Binding a mixed helix and loop surface on riboflavin synthase

This site on riboflavin synthase from Planctomycetota poses a problem of mixed chemistry. A binder has to cover the nonpolar side chains of a helix while accommodating charged groups and exposed backbone in the neighboring loops and strands, which give up water only at a cost. All structures and binding effects described here were predicted by computation, and none was measured in a laboratory.

The target sequence was: MFTGLVEHLATVAQVLPQPPGKRIEVDAGPVAEGAQIGDSVAINGCCLTVIEIDGQRLSFEAGEETLSRTVLGGLVAGSLVNLERALRAGDRLGGHYVSGHVDALGQLILREEDPPWAKLWFGVPPELTRQMASKGSVTVDGVSLTLVDVQDDRFSVALIPHTLQATTLGSRAIGDRVNIETDLLAKYVQRQLETEDRWSTDKPPAT

The starting binder, a 78-residue helical miniprotein, was: HHHHNVDPEFYARLLKYLLKVIRRKADRAEREGERLPEGQRRFIREIVRVLRDIRERFPELAEVIDEVLEAAARLLAQ

This is the structural model for those sequences.
């Protein structure tokens, strides 16, 4: 589990084939301190497992489904990524409760500058906005943000200078894709409402 | 300052809505002698597991979380 409080803006060192997926090597800086093989790390909000450690370089394996469903499929050497280590026992929740399982890709469709601040609009599949409300939480590339406006197929967030400087969101351009995770509690509410109407033996499996 | 910490009041409202829905299901299960399908039961157990973790990390929500856990236990007892 994660918080969406990005700990480090890191650089992808290398991306290598590892059929049926890829090996992603990241210069993880302080995130590598005390890291162990088997640890979970969110990369742009996508939870991956550390498979190798070489100094401050962490290596991960991403499967075909992860590569096709997240921004991780587009990573190359030199790509910037947001890193967060998984919560440890006893850690307080500083952002919101973030699973590290990306729900869908969003796309930056509008960037409204209000220096030193910015307002960003992201297009998303309409089914995701049903899990969103103004003043609620969303995770964009692993960054916990407060929803400002929510429409049928898009939402906006307001970013302060620190978030723009310390995360990939400062350098995103219109048309760029981002990983989106909706609030876990909002998913729970939606699921309970949907299955209340389908309290029969013919229901589809839970998702 | 853009604040990306959880708003306890907003989260409490979400949890109260979740409680209302789960209580309705528990009341129906008890009233009608019905058992949730296994897929839905697994999902309720996931909710319980996650809410217990949130409760430990976010004590301000403990009271409303305990109500949700109680309603979930009633629902799963069927």
């Amino acid at each position: 589990m994660f918080t969406g409080l990005v700990e480090h803006l890191a650089t992808v060192a290398q991306v290598l084939p590892q059929p049926p997926g890829k090996r992603i090597e990241v210069d993880a800086g302080p995130v590598a301190e005390g890291a162990q093989i088997g640890d979970s790390v969110a990369i742009n909000g996508c939870c991956l497992t550390v498979i190798e450690i070489d100094g401050q370089r962490l290596s991960f394996e991403a499967g075909e489904e992860t590569l096709s469903r997240t921004v991780l499929g587009g990573l190359v050497a030199g790509s910037l990524v947001n890193l967060e280590r998984a919560l440890r026992a006893g850690d307080r929740l500083g952002g919101h409760y973030v699973s590290g399982h990306v729900d869908a890709l969003g796309q930056l469709i509008l960037r409204e500058e209000d220096p030193p601040w910015a307002k960003l609009w992201f297009g998303v599949p309409p089914e995701l906005t049903r899990q969103m409300a103004s003043k609620g939480s969303v995770t964009v590339d692993g960054v916990s943000l407060t929803l400002v406006d929510v429409q049928d197929d898009r939402f906006s967030v307001a970013l302060i200078p620190h978030t723009l400087q310390a995360t990939t969101l400062g350098s995103r351009a219109i048309g760029d894709r981002v990983n989106i995770e909706t609030d876990l509690l909002a998913k729970y509410v939606q699921r309970q409402l949907e299955t209340e109407d389908r309290w029969s033996t013919d229901k589809p499996p839970a998702t | 300052h853009h604040h990306h910490n959880v708003d306890p009041e907003f989260y409490a409202r979400l949890l109260k809505y979740l409680l209302k829905v789960i209580r309705r299901k528990a009341d129906r299960a008890e009233r009608e002698g019905e058992r949730l399908p296994e897929g839905q039961r697994r999902f309720i157990r996931e909710i319980v597991r996650v809410l217990r973790d949130i409760r430990e990390r976010f004590p301000e929500l403990a009271e409303v979380i305990d109500e949700v856990l109680e309603a979930a236990a009633r629902l799963l007892a069927q």

Each design was made from, and compared with, the best one so far, called the template.

With R24Y and G39S, predicted affinity fell sharply. In the binder's first helix, Arg24 had formed a salt bridge with target Glu196, whereas tyrosine only rested against it. Position 39 made no lasting contact either way. The lost charge pair was the likely cause, although neither edit was tested alone.

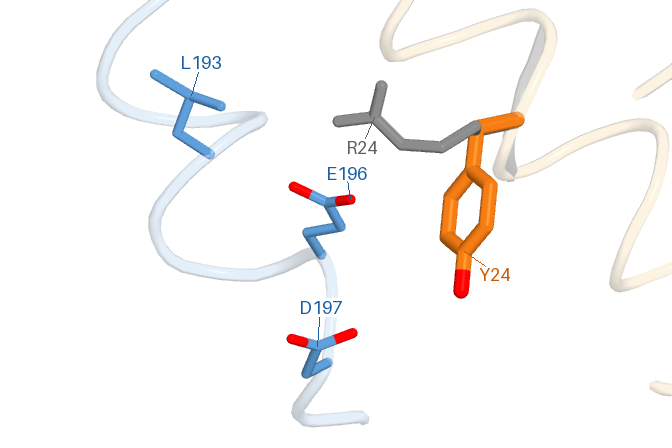
R24Y near target Leu193, Glu196 and Asp197, with the old side chain gray, the new one orange and target residues blue. In every panel, a dashed line is a polar contact in that particular model; some don't hold up in repeat predictions, and the text doesn't count them.

The design carrying F10K and I54Y ranked far worse. Binder Phe10 had lain against target Lys135 and Gly136, and binder Ile54 against target Tyr97. The new complex could not be modelled reliably, so its contacts offered no explanation.

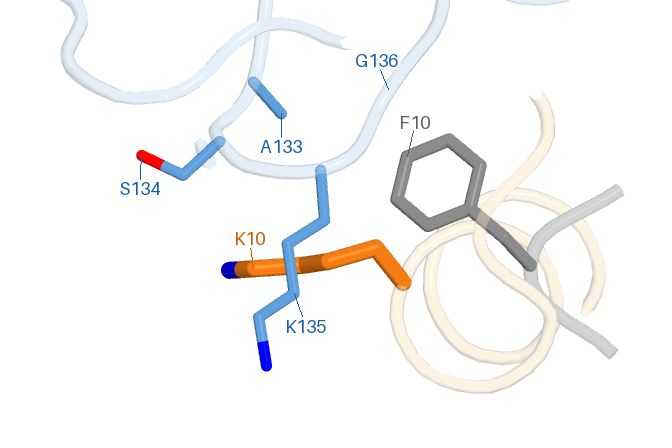
F10K beside the target stretch from Ala133 to Gly136.

H1F left predicted affinity about the same. At the binder's N-terminus, histidine had grazed target Ile160, and phenylalanine settled against target Trp117 instead. Meanwhile, binder Tyr17 lost contact with target Leu193. The edit was not kept.

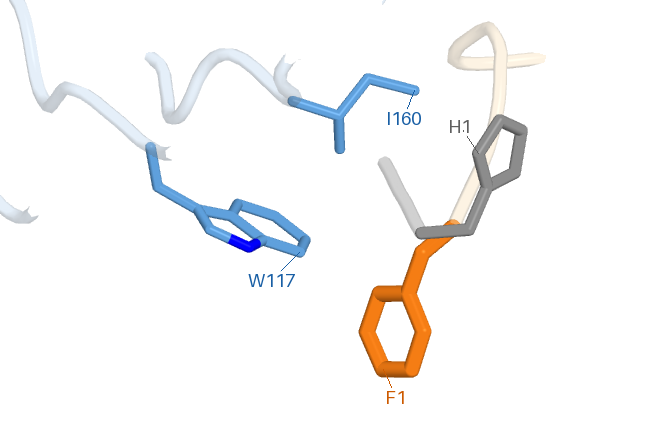
H1F with target Trp117 and Ile160.

R57V lowered predicted affinity. From the binder's second helix, Arg57 had lain along target Leu87 and hydrogen-bonded to the backbone of Arg88 and Asp91, while its own backbone bonded to target Arg92. Valine only touched target Leu93. This loop appeared to favor a long hydrogen-bond donor over a short nonpolar group.

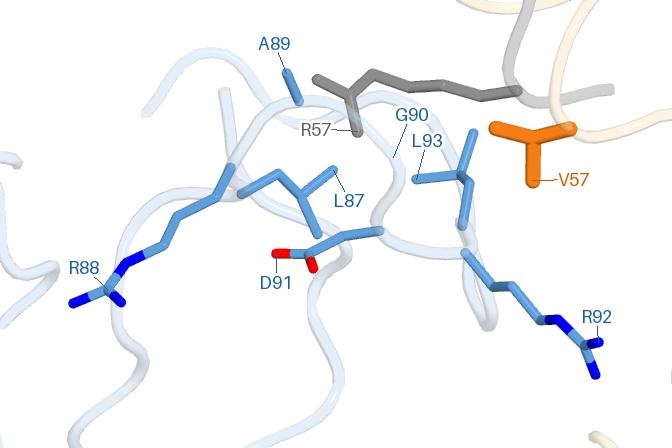
R57V beside the target loop from Leu87 to Leu93.

Together, N5R and E60L made little difference to the ranking and were not retained. Binder position 5 only skimmed the target with either side chain. Leucine at 60 gave up a salt bridge to target Arg92, suggesting that this charge pair contributed little.

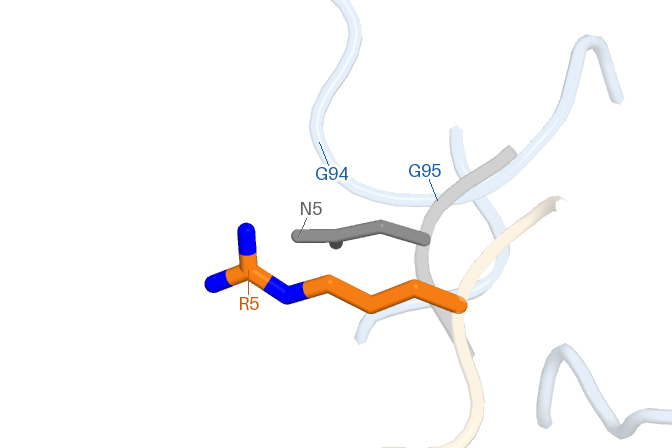
N5R near target Gly94 and Gly95.

R57D produced a large predicted loss. Aspartate contacted target Arg92 but made none of arginine's hydrogen bonds, and binder Asp53 lost its hold on target Tyr97. Like valine, a carboxylate cannot donate to backbone carbonyls. Repulsion from target Asp91 or binder Asp53 may explain the larger penalty.

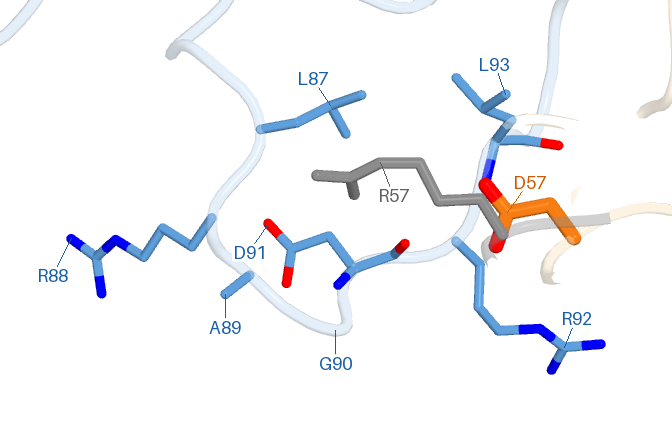
R57D with target Leu87 through Leu93, including Asp91 and Arg92.

Predicted affinity rose with E34L, and this design became the template. In the loop after the binder's first helix, glutamate had scarcely reached target Trp199, but leucine packed against it, a good match for the broad indole ring. Nearby, binder Arg28 gained a salt bridge to target Asp197, binder Arg35 a backbone hydrogen bond to target Ser200, and binder Pro37 a contact with target Arg198.

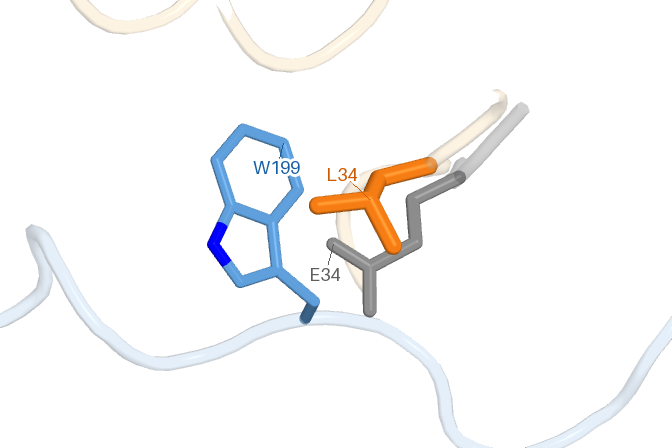
E34L beside target Trp199.

Combining L34A with E46A decreased predicted affinity greatly. Binder Ala34 hardly reached target Trp199, and the neighboring contacts that had arrived with leucine disappeared. Binder position 46 remained at the fringe of target Tyr188. Shortening residue 34 was the more evident explanation, though E46A may have contributed.

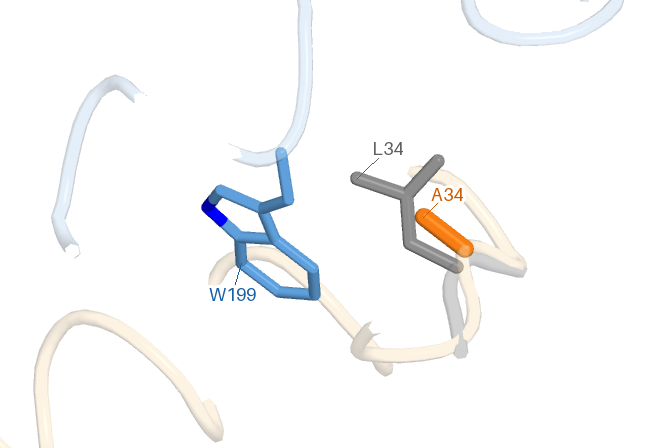
L34A beside target Trp199.

The H2Y design ranked about level with the template, which stayed in place. Binder His2 had no stable partner, while tyrosine met target Leu5, and binder Phe10 added a contact with target Ala133. Extra packing at the presumably flexible terminus seemed to be worth little.

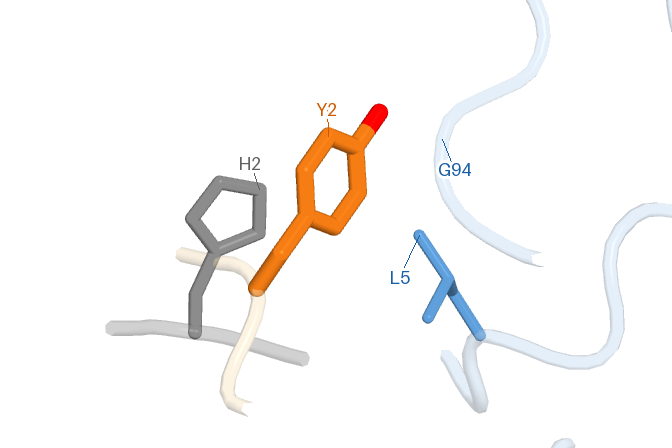
H2Y near target Leu5 and Gly94.

After R35M, predicted affinity was essentially unchanged, and the edit was dropped. This binder loop residue kept its backbone hydrogen bond with target Ser200, and methionine added some packing there. A bond between two backbones needs no particular side chain, which may explain the tolerance.

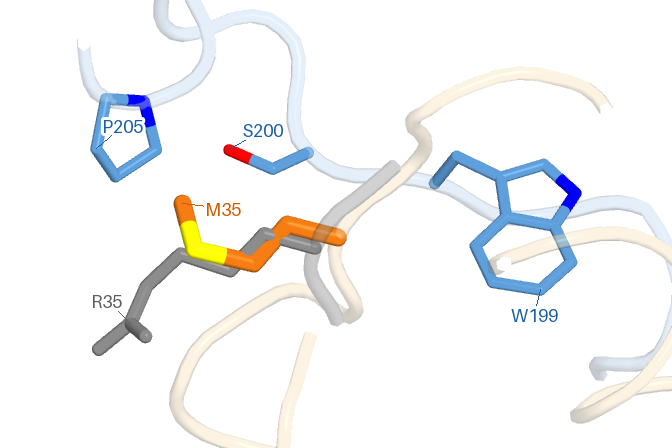
R35M with target Trp199, Ser200 and Pro205.

N5H with V50I ranked worse. Binder position 5 again made only glancing contacts. In the second helix, Val50 had fitted against target Tyr97, Leu184 and Tyr188, while isoleucine kept the tyrosines but lost Leu184. The larger side chain may have fitted less well, but its effect was not isolated.

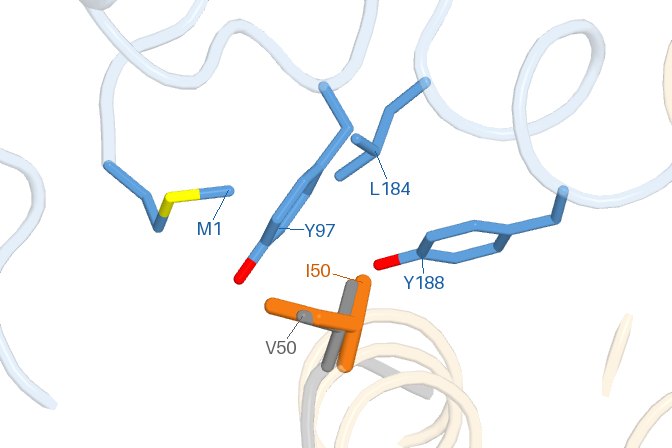
V50I among target Met1, Tyr97, Leu184 and Tyr188.

Predicted affinity was lower with A29Q and I47Y. Binder position 29 still lay against target Trp199, and position 47 against target Tyr188 and Gln192. Leu75, in the binder's third helix, lost contact with Trp199. Both edits added bulk, so crowding was plausible, but the contacts did not settle the cause.

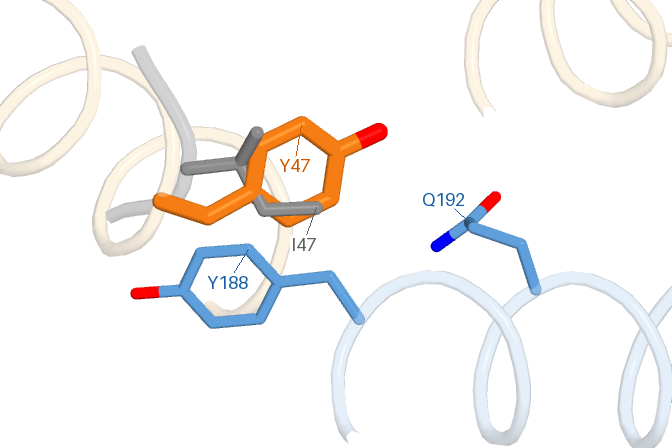
I47Y against target Tyr188 and Gln192.

R28K and D53Y brought a steep fall in predicted affinity. Binder Lys28 stayed on target Trp199 but lacked arginine's salt bridge to Asp197. Binder Tyr53 packed against target Met1 and Tyr97, where aspartate had only brushed Tyr97, yet binder Arg57 lost contacts with target Leu87, Arg92 and Leu93. Either disruption could have outweighed the new packing.

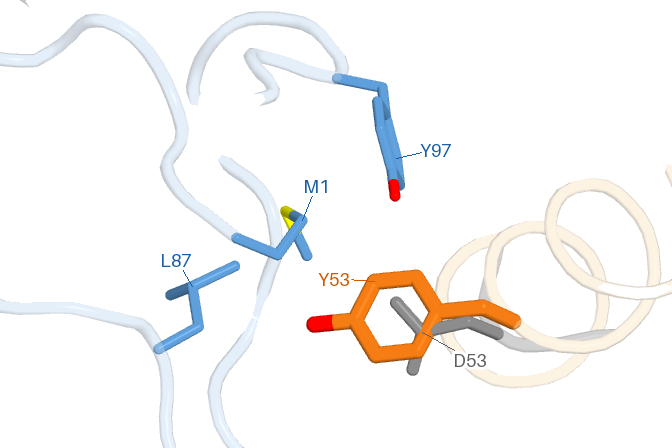
D53Y with target Met1, Leu87 and Tyr97.

Y17Q and F58A gave a predicted gain, and both entered the template. In the first helix, Tyr17 had covered target Val189 and Leu193, whereas glutamine kept only Val189. Binder loop residue Phe58 had rested on target Leu93, which alanine hardly reached. Both positions lost packing, so the contacts did not explain the gain.

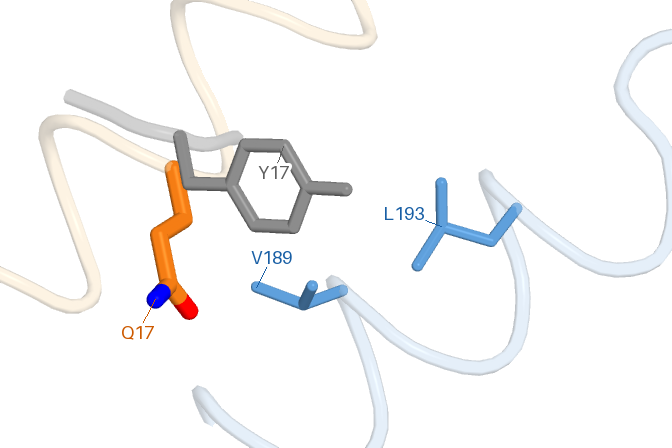
Y17Q beside target Val189 and Leu193.

With F10A and Y11Q, predicted affinity increased, and the pair was carried forward. Binder Ala10 kept contact with target Gly136 but left Lys135. Binder Gln11 preserved tyrosine's packing against target His96 and Leu185, and exchanged a hydrogen bond to the target Tyr97 backbone for one to Asp183. Binder Asn5 and Arg13 gained bonds to the target backbone at Thr146 and Lys135, respectively. Smaller side chains may have let this end of the helix seat better, though neither edit could be credited alone.

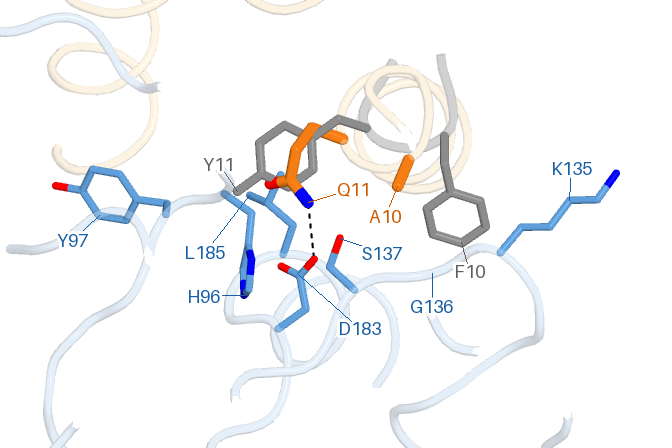
Y11Q and F10A with target His96, Tyr97, Lys135, Gly136, Asp183 and Leu185.

L34K left the ranking about where it was, so leucine stayed. Lysine also lay against target Trp199, as its long hydrocarbon stem and positive charge allow. The binder lost the Arg35 and Pro37 contacts and a hydrogen bond from Gln40 to target Thr195. Across the variants at 34, packing on the tryptophan therefore seemed to matter more than these neighboring interactions.

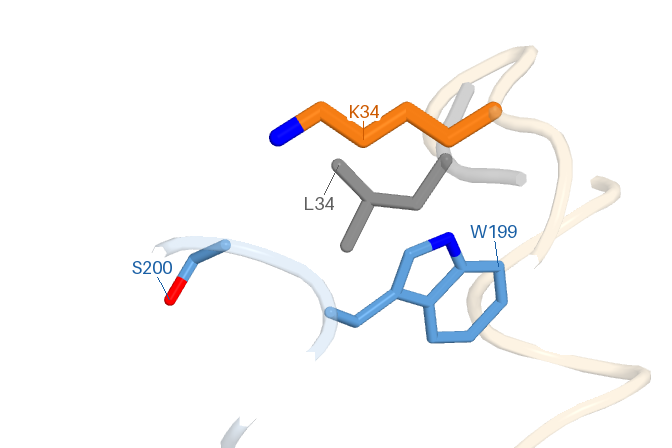
L34K with target Trp199 and Ser200.

The best design overall carried F10A, Y11Q, Y17Q, E34L and F58A. It ranked far better than the start, and its interface was predicted with confidence.

Its sequence was: HHHHNVDPEAQARLLKQLLKVIRRKADRAEREGLRLPEGQRRFIREIVRVLRDIRERAPELAEVIDEVLEAAARLLAQ

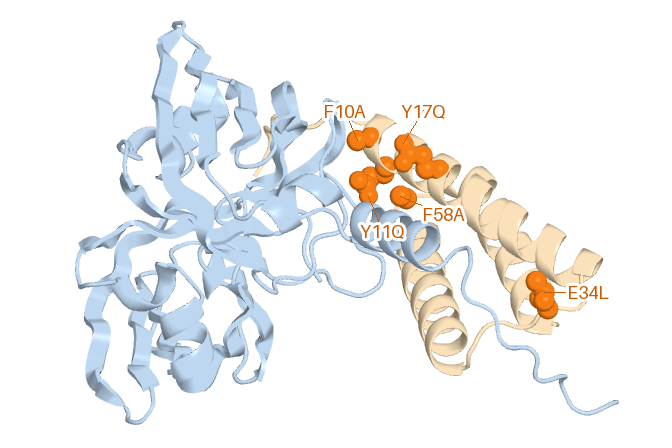
The whole final complex, with the target pale blue, the binder pale orange and side chains that differ from the start as orange spheres.

The predictions favored a binder with a nonpolar center and well-placed polar groups around it. Binder Leu14, Leu15, Leu18, Val21, Phe43 and Ile47 covered the target helix from Leu185 to Leu193, while binder Val50 and Ile54 met target Tyr97. The clearest preferences were for arginine at binder position 57, donating hydrogen bonds to the target loop backbone, and for a side chain at 34 able to pack on target Trp199, such as leucine or lysine. Paired edits suggested, less certainly, keeping binder Arg24 and Arg28 opposite target Glu196 and Asp197, and using alanine at 10 and 58 and glutamine at 11 and 17 in place of aromatic rings. The predictions disfavored valine or aspartate at 57, along with designs that cut position 34 to alanine or added bulk at 47, 50, 53 or 54 on the second helix.